# Reshaping a helical minibinder against a bacterial isomerase

Let's begin with the surface our binder covers: a patch of helices and loops, where greasy side chains and exposed backbone lie among charged groups. It belongs to bacterial 1-(5-phosphoribosyl)-5-[(5-phosphoribosylamino)methylideneamino] imidazole-4-carboxamide isomerase, an enzyme of histidine biosynthesis.

Here is the target: MFVIPAIDIIGGQAVRLSQGDYQQKTVYDSDPYEVARKFEQAGAKWLHVVDLDGAKAGAPQNLEIIEKIRNRTALKIEFGGGIRDEVLIRQALAAGANRVILGSRIAGDLALVQQWINTYGADIVAGIDMKDGFVATHGWEETGGLVGIELGKTLANMGCKRFIVTDIATDGMLQGPNVNLIQEWVDQVEGKIIASGGVSCIEDIEALADTKCEAVIVGKAIYEGKVDLKLLF

And here is our starting binder: QSSDEIDERIQQLVVIIVQLFDVIASLEEIIEELRENGGEDYGEEIEELEEAIEEIYELARELASEIRELRERQ

Modelled complex:
């Protein structure tokens, strides 16, 4: 298991959202490239980048930042943010992304998703973040977890090889990851599982390593100094 | 029902639930737009959209329960 540091981009700046909520953002740096450079210097090999302007607008708004990172570092980039058609997949790959994150909303058209799995293979990653989205919390993680895992099984049967599993309730919250959800994914879904959300300390990373997931995405804990960058990579 | 037929039914239900969550996300975007553009003037519209979202979640919950029952048959 290895660590992938995260950069979310709004207005050309590096931010983090609490629970995926655009109204609860924190700005960490005016230049996402400088953040990426620091991660490379610390030993990172992969970078997780989400274009949140692109997600809202329905088209990439920050591809020049991806190009800059790709041209000036050796980092490999997984890139997402509202990529819902083949033109956007090709644009992200052309800008220098090594793989493109397709959100769970694309599963509404499995025939199209099958074509993309066949065409792009290992260059696509399924992003699974089945938010229950509602006030009542009892049983909601269970419901979203069940549906997410069944979607993962469906996509794996179609040939998808890699999944980023985000528990939105823990994302950006520094309260510990949903280790049980990640363990269920590793046990039940064929492919590579990347954990996302809730990492608050090095012990959380160690707990996720015990699941045998491929990698863990770490964001807020890095930016707020809760984990030592020198020890992550 | 064979194990393959159960898997196909579960896949159908998952697709429907994903489509329902996509509808919920679209309604949430509309609510946010209304709040940003003078939310006090749109209080009743926002409440109606929130009620619709809750009904859609209840449907998704029922479909998820059906998925659980089908897995238990396997």

Every structure and binding verdict here comes from computation, not experiment. Each candidate is made from the best design so far, the incumbent, and compared with it. Replacements are always in the binder, which has 74 residues, so any higher number belongs to the target.

## Glu54 to Asp, Arg71 to Glu

We start on the binder's second helix, where Glu54 grazes the target's Phe134 and Arg71 forms a salt bridge with Glu150. This candidate's predicted binding underperforms the incumbent's.

Asp54 has no steady partner, and Glu71 puts a negative charge beside Glu150. Trading attraction for repulsion is the likely cost, though the two replacements come together.

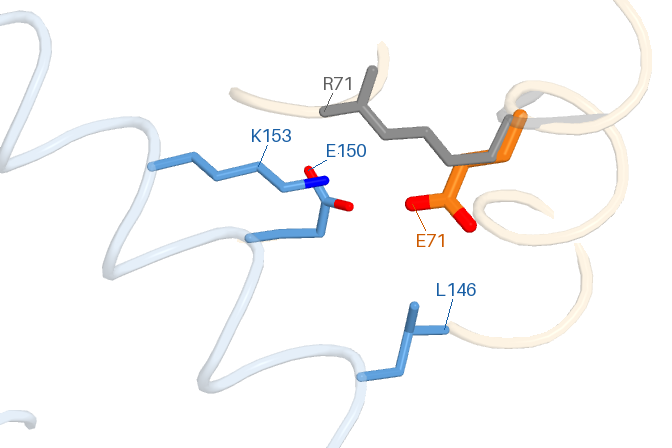
Arg71 to Glu, with the old side chain gray, the new one orange, and target residues Leu146, Glu150 and Lys153 blue. Only one of the repeated predictions is pictured each time, with dashes for its possible hydrogen bonds; a bond that most other predictions lack is treated as absent in the text.

## Ser26 to Thr, Glu54 to Lys

Ser26, on the first helix, just brushes Arg105, as Glu54 does Phe134. If these replacements go ahead, we expect the incumbent to be roughly matched as a binder.

Neither new residue holds a contact, suggesting those light touches matter little. We keep the starting design.

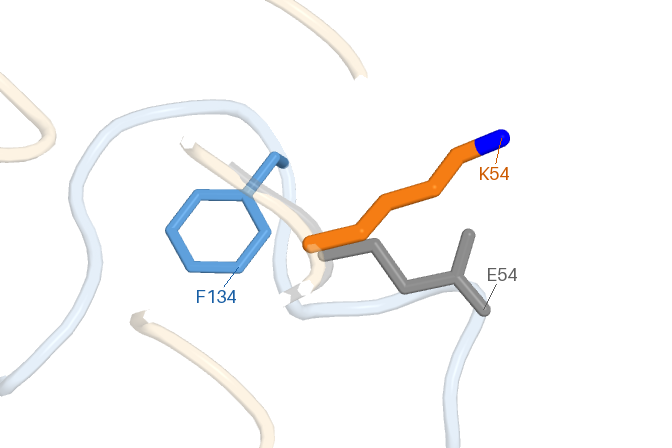
Glu54 to Lys, with the target's Phe134.

## Asp22 to Tyr, Arg71 to Tyr

Both old residues make salt bridges, Asp22 with Arg84 and Arg105, and Arg71 with Glu150. Honestly, this candidate looks like a step backward in the prediction.

Tyr22 hardly reaches Arg105, while Tyr71 lies against Leu146 and hydrogen-bonds to Glu150. The binder shifts, and its Glu29 pairs with Arg84, but the new contacts apparently cannot repay the lost ones.

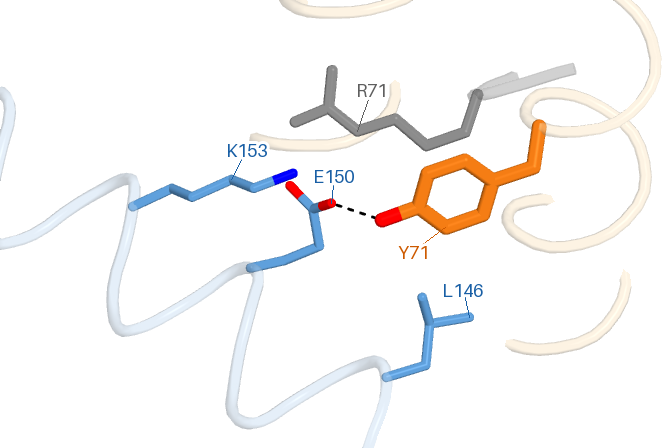
Arg71 to Tyr, with the target's Leu146, Glu150 and Lys153.

## Gln11 to Met, Glu32 to Pro

On the first helix, Gln11 rests against Leu110 and Thr154, while Glu32 has no steady partner. The computed verdict: essentially no change in affinity.

Met11 keeps the same neighbors, which may explain the tie. Pro32 makes no lasting contact, and new binder contacts with His138 bring no evident benefit. The incumbent stays.

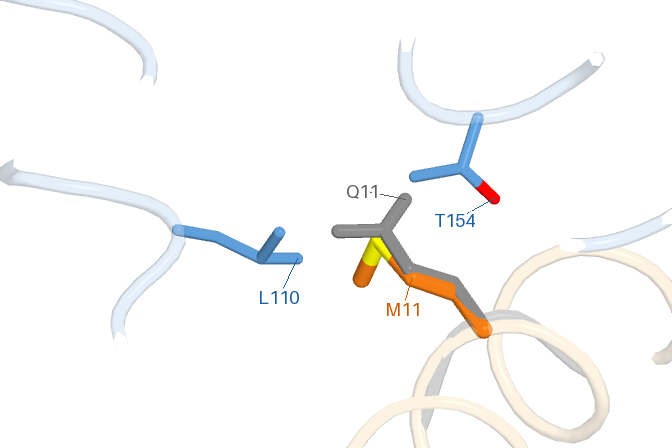
Gln11 to Met, with the target's Leu110 and Thr154.

## Val14 to Ile, Gln19 to Arg

Val14 nestles against Glu150 and Leu151, and Gln19 hydrogen-bonds to the backbone of Gly108. After these replacements, the binder is predicted to lose affinity relative to the incumbent.

Both positions keep their partners, but the binder's Ile10 leaves Glu150 and its Val15 gains Gly108. Perhaps isoleucine crowds a snug site; the contacts don't settle it.

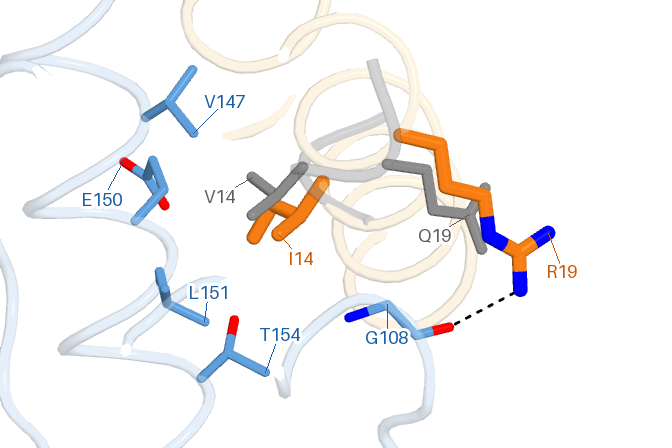
Val14 to Ile and Gln19 to Arg, with the target's Gly108, Glu150 and Leu151.

## Gln19 to Arg, Ala25 to Glu

Gln19 has that bond to Gly108, while Ala25, farther along the first helix, has no steady contact. This candidate's modelled binding outperforms the incumbent's, so we carry both replacements forward.

Arg19 keeps the bond and adds packing against Gly108. Glu25 forms a salt bridge with Arg105, despite the nearby negative Asp132. Since Arg19 also appears in the previous, losing candidate, the bridge is the likelier explanation, though it isn't tested alone.

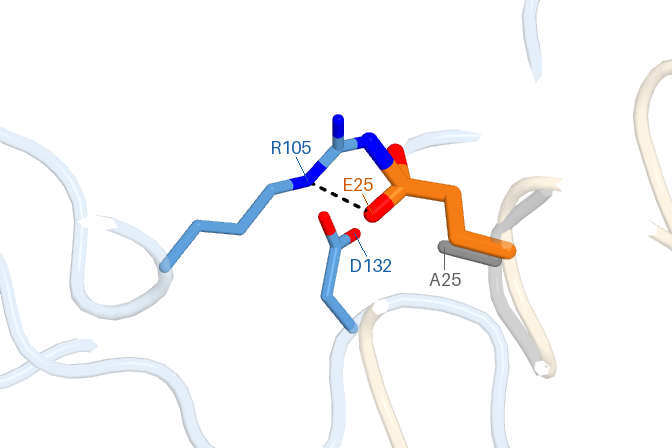
Ala25 to Glu, with the target's Arg105 and Asp132.

## Val15 to Glu, Ile17 to Leu, Glu54 to Tyr, Glu58 to Ser

Val15 sits against Gly108 and Leu110, and Ile17 against Val147. Glu54 skims His138, and Glu58 has no partner. If these go ahead, the incumbent is expected to remain the better binder by far.

The candidate cannot be placed reliably, so we have no contacts to read. One suspect is the charge introduced beside greasy Leu110.

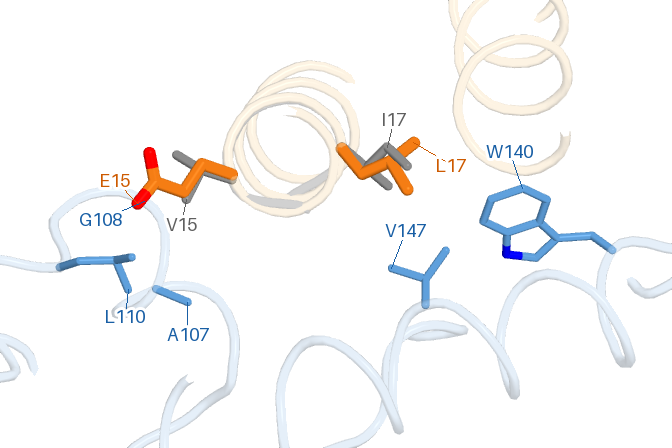
Ile17 to Leu and Val15 to Glu, laid onto the incumbent's pose, with the target's Gly108, Leu110 and Val147.

## Asp22 to Tyr, Glu25 to Tyr, Ala60 to Ile, Arg71 to Trp

Asp22 and Glu25 both pair with Arg105, Arg71 pairs with Glu150, and Ala60 grazes Trp140. Frankly, the prediction looks like a long step backward.

No dependable arrangement emerges. Exchanging three salt-bridging residues for bulky rings plausibly spoils both charge matching and fit.

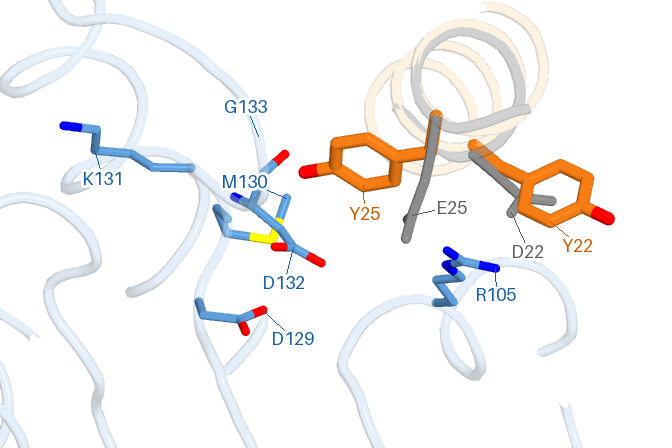
Glu25 to Tyr and Asp22 to Tyr, overlaid on the incumbent's pose, with the target's Arg105, Met130 and Asp132.

## Arg19 to Gln, Glu25 to Arg, Glu28 to Asp, Ala64 to Ile

Arg19 bonds to Gly108, Glu25 pairs with Arg105, Glu28 is unengaged, and Ala64 tucks against Thr143. Against the target, the result is a large predicted loss in affinity.

Where this binder sits is uncertain. Arg25 might repel Arg105, and isoleucine might not fit where alanine does.

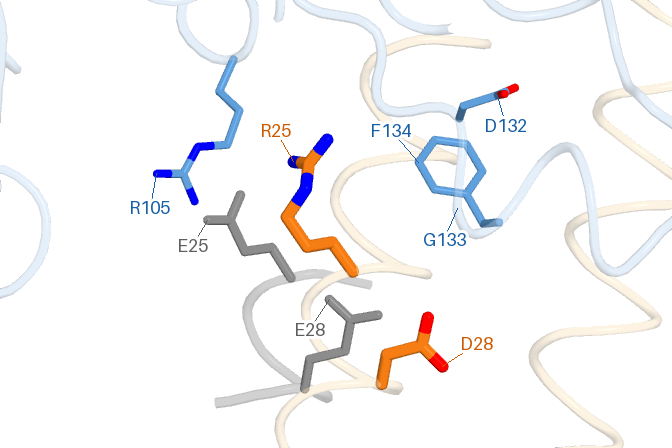
Glu25 to Arg and Glu28 to Asp, with the target's Arg105, Asp132 and Phe134.

## Phe21 to Ile, Arg61 to Leu

These residues meet Trp140 from different helices, and Phe21 also touches Met130. After the replacements, expected affinity falls far below the incumbent's.

We get no trustworthy complex. Losing both a broad ring and a long, charged side chain may leave Trp140 poorly covered.

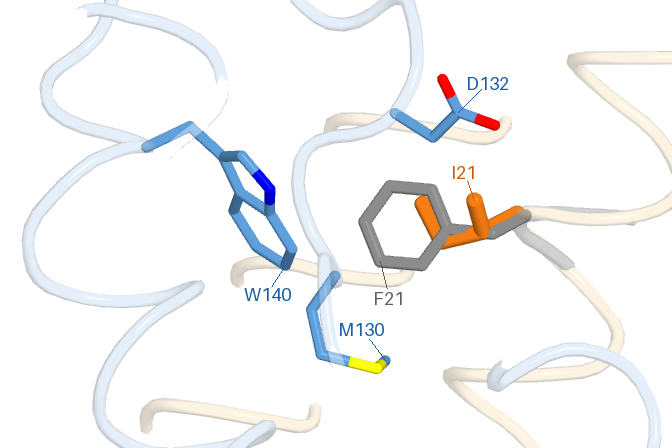
Phe21 to Ile, laid onto the incumbent's pose, with the target's Met130, Asp132 and Trp140.

## Asp22 to Asn, Ile24 to Met, Tyr57 to Gly, Arg61 to Lys

Asp22 pairs with Arg105, Ile24 lacks a steady partner, Tyr57 leans on Phe134, and Arg61 on Trp140. This candidate's predicted binding outperforms the incumbent's, and all four replacements stay.

Asn22 trades the salt bridge for a hydrogen bond to Arg105's backbone. Met24 reaches Phe134 and Trp140, Lys61 stays on Trp140, and Gly57 only skims it. The binder's Glu28 also meets Phe134. Flexible methionine may take over the tyrosine's packing role, but we can't apportion credit.

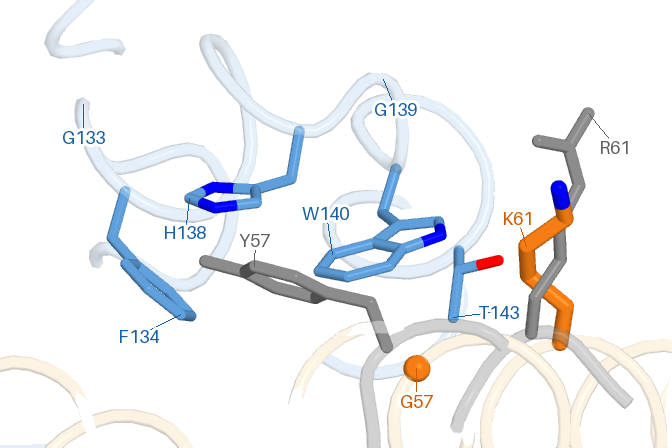
Tyr57 to Gly and Arg61 to Lys, with the target's Phe134, His138 and Trp140.

## Glu25 to Lys, Glu28 to Gly, Ala60 to Lys, Arg71 to Ala

Glu25 and Arg71 hold their bridges to Arg105 and Glu150, Glu28 touches Phe134, and Ala60 brushes Thr143. If these go ahead, the incumbent is predicted to be much the better binder.

No convincing placement appears. Removing both bridges, and setting a positive charge near Arg105, probably contributes.

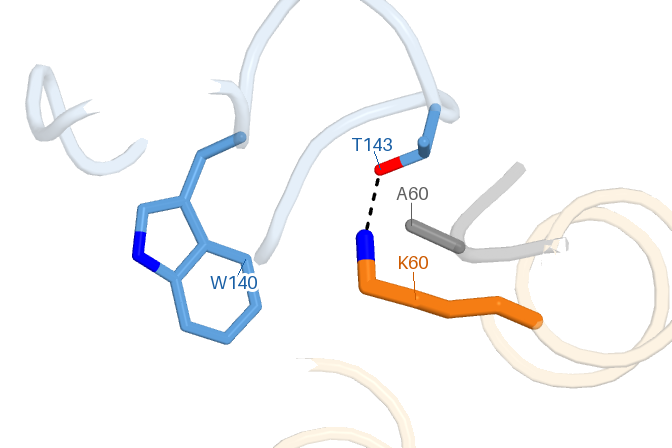
Ala60 to Lys, with the target's Trp140 and Thr143.

## Ile17 to Leu, Lys61 to Val

Ile17 rests on Val147, and Lys61 on Trp140. Honestly, the modelled candidate looks like a major setback.

Its position on the target is unresolved. Short, branched valine may fail to reach Trp140, or leucine may be the wrong shape for its site.

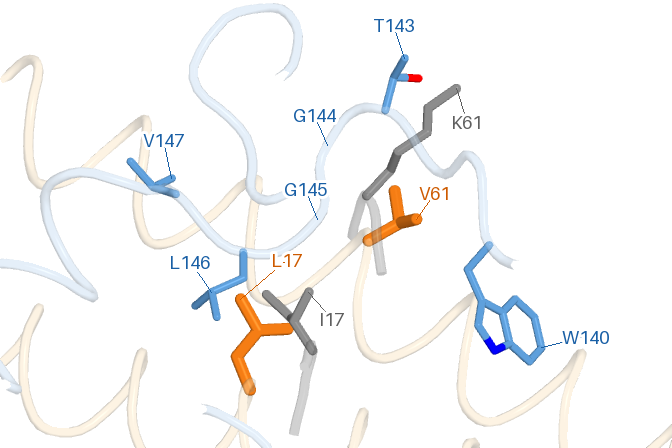
Lys61 to Val and Ile17 to Leu, with the target's Trp140, Thr143 and Val147.

## Phe21 to Leu, Glu25 to Ile, Ile53 to Ala, Ala64 to Ser

Phe21 contacts Met130, Glu25 pairs with Arg105, Ile53 touches Phe134, and Ala64 meets Thr143. The computed verdict: a large loss in affinity.

The binder shifts. Leu21 and Ile25 settle on Trp140, Ser64 hydrogen-bonds to Gly145's backbone, and Ala53 disengages. Those gains apparently fail to offset the lost bridge and packing.

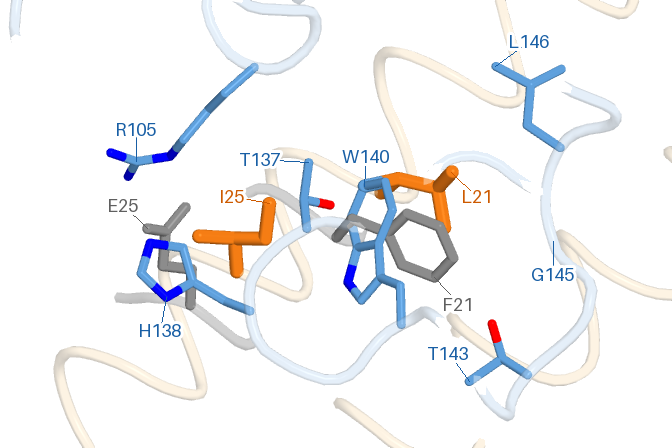
Phe21 to Leu and Glu25 to Ile, with the target's Arg105, Trp140 and Gly145.

## Phe21 to Tyr, Asp41 to Lys

Phe21 lies against Met130, while Asp41, on the second helix, has no steady contact. After these replacements, the binder shows a predicted gain in affinity over the incumbent, and we keep both.

The binder repositions, with Tyr21 against Val135, Thr137 and Leu146, hydrogen-bonding to Leu146's backbone. Its Val14 and Ile17 also gain Leu146. Lys41 stays unengaged, so the hydroxyl-bearing ring is the likelier contributor, though neither replacement is isolated.

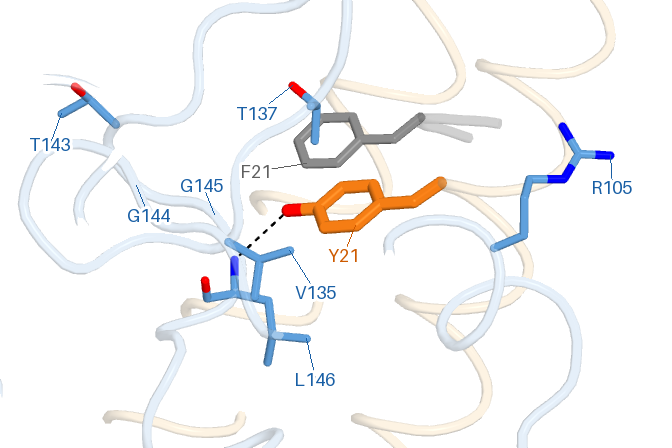
Phe21 to Tyr, with the target's Val135, Thr137 and Leu146.

## What this target wants

That candidate is our overall best, predicted to bind far better than the start, with a confidently modelled interface. It carries Arg19, Tyr21, Asn22, Met24, Glu25, Lys41, Gly57 and Lys61.

Here is its sequence: QSSDEIDERIQQLVVIIVRLYNVMESLEEIIEELRENGGEKYGEEIEELEEAIEEIGELAKELASEIRELRERQ

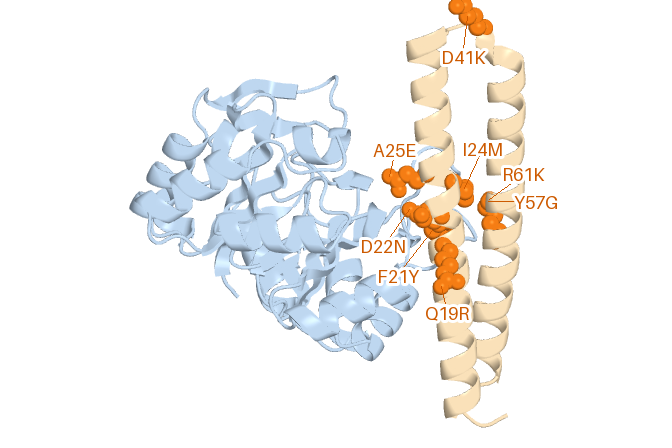
The final complex, with the target pale blue, the binder pale orange, and side chains that differ from the start as orange spheres.

So what do the predictions favor? First, a greasy face on the binder's first helix: Val14, Val15, Ile17 and Val18 cover the target's Leu110, Leu146 and Leu151, while Met24 meets Trp140. At position 21, they favor a ring that can also hydrogen-bond to backbone.

Next, they favor matched charges, with Glu25 facing Arg105, Glu29 facing Arg84 and Arg105, and Arg71 facing Glu150. Position 22 suits a compact polar side chain. Along the target's loop from Thr143 to Gly145, the second helix offers small Ala64 between two long hydrogen-bond donors, Lys61 and Arg68.

Finally, the predictions disfavor candidates that give up Glu25 or Arg71, or that put glutamate at 15, leucine at 17, tyrosine at 22, or branched aliphatic side chains at 21 or 61. Those replacements all arrive alongside others, so take each warning as an inference.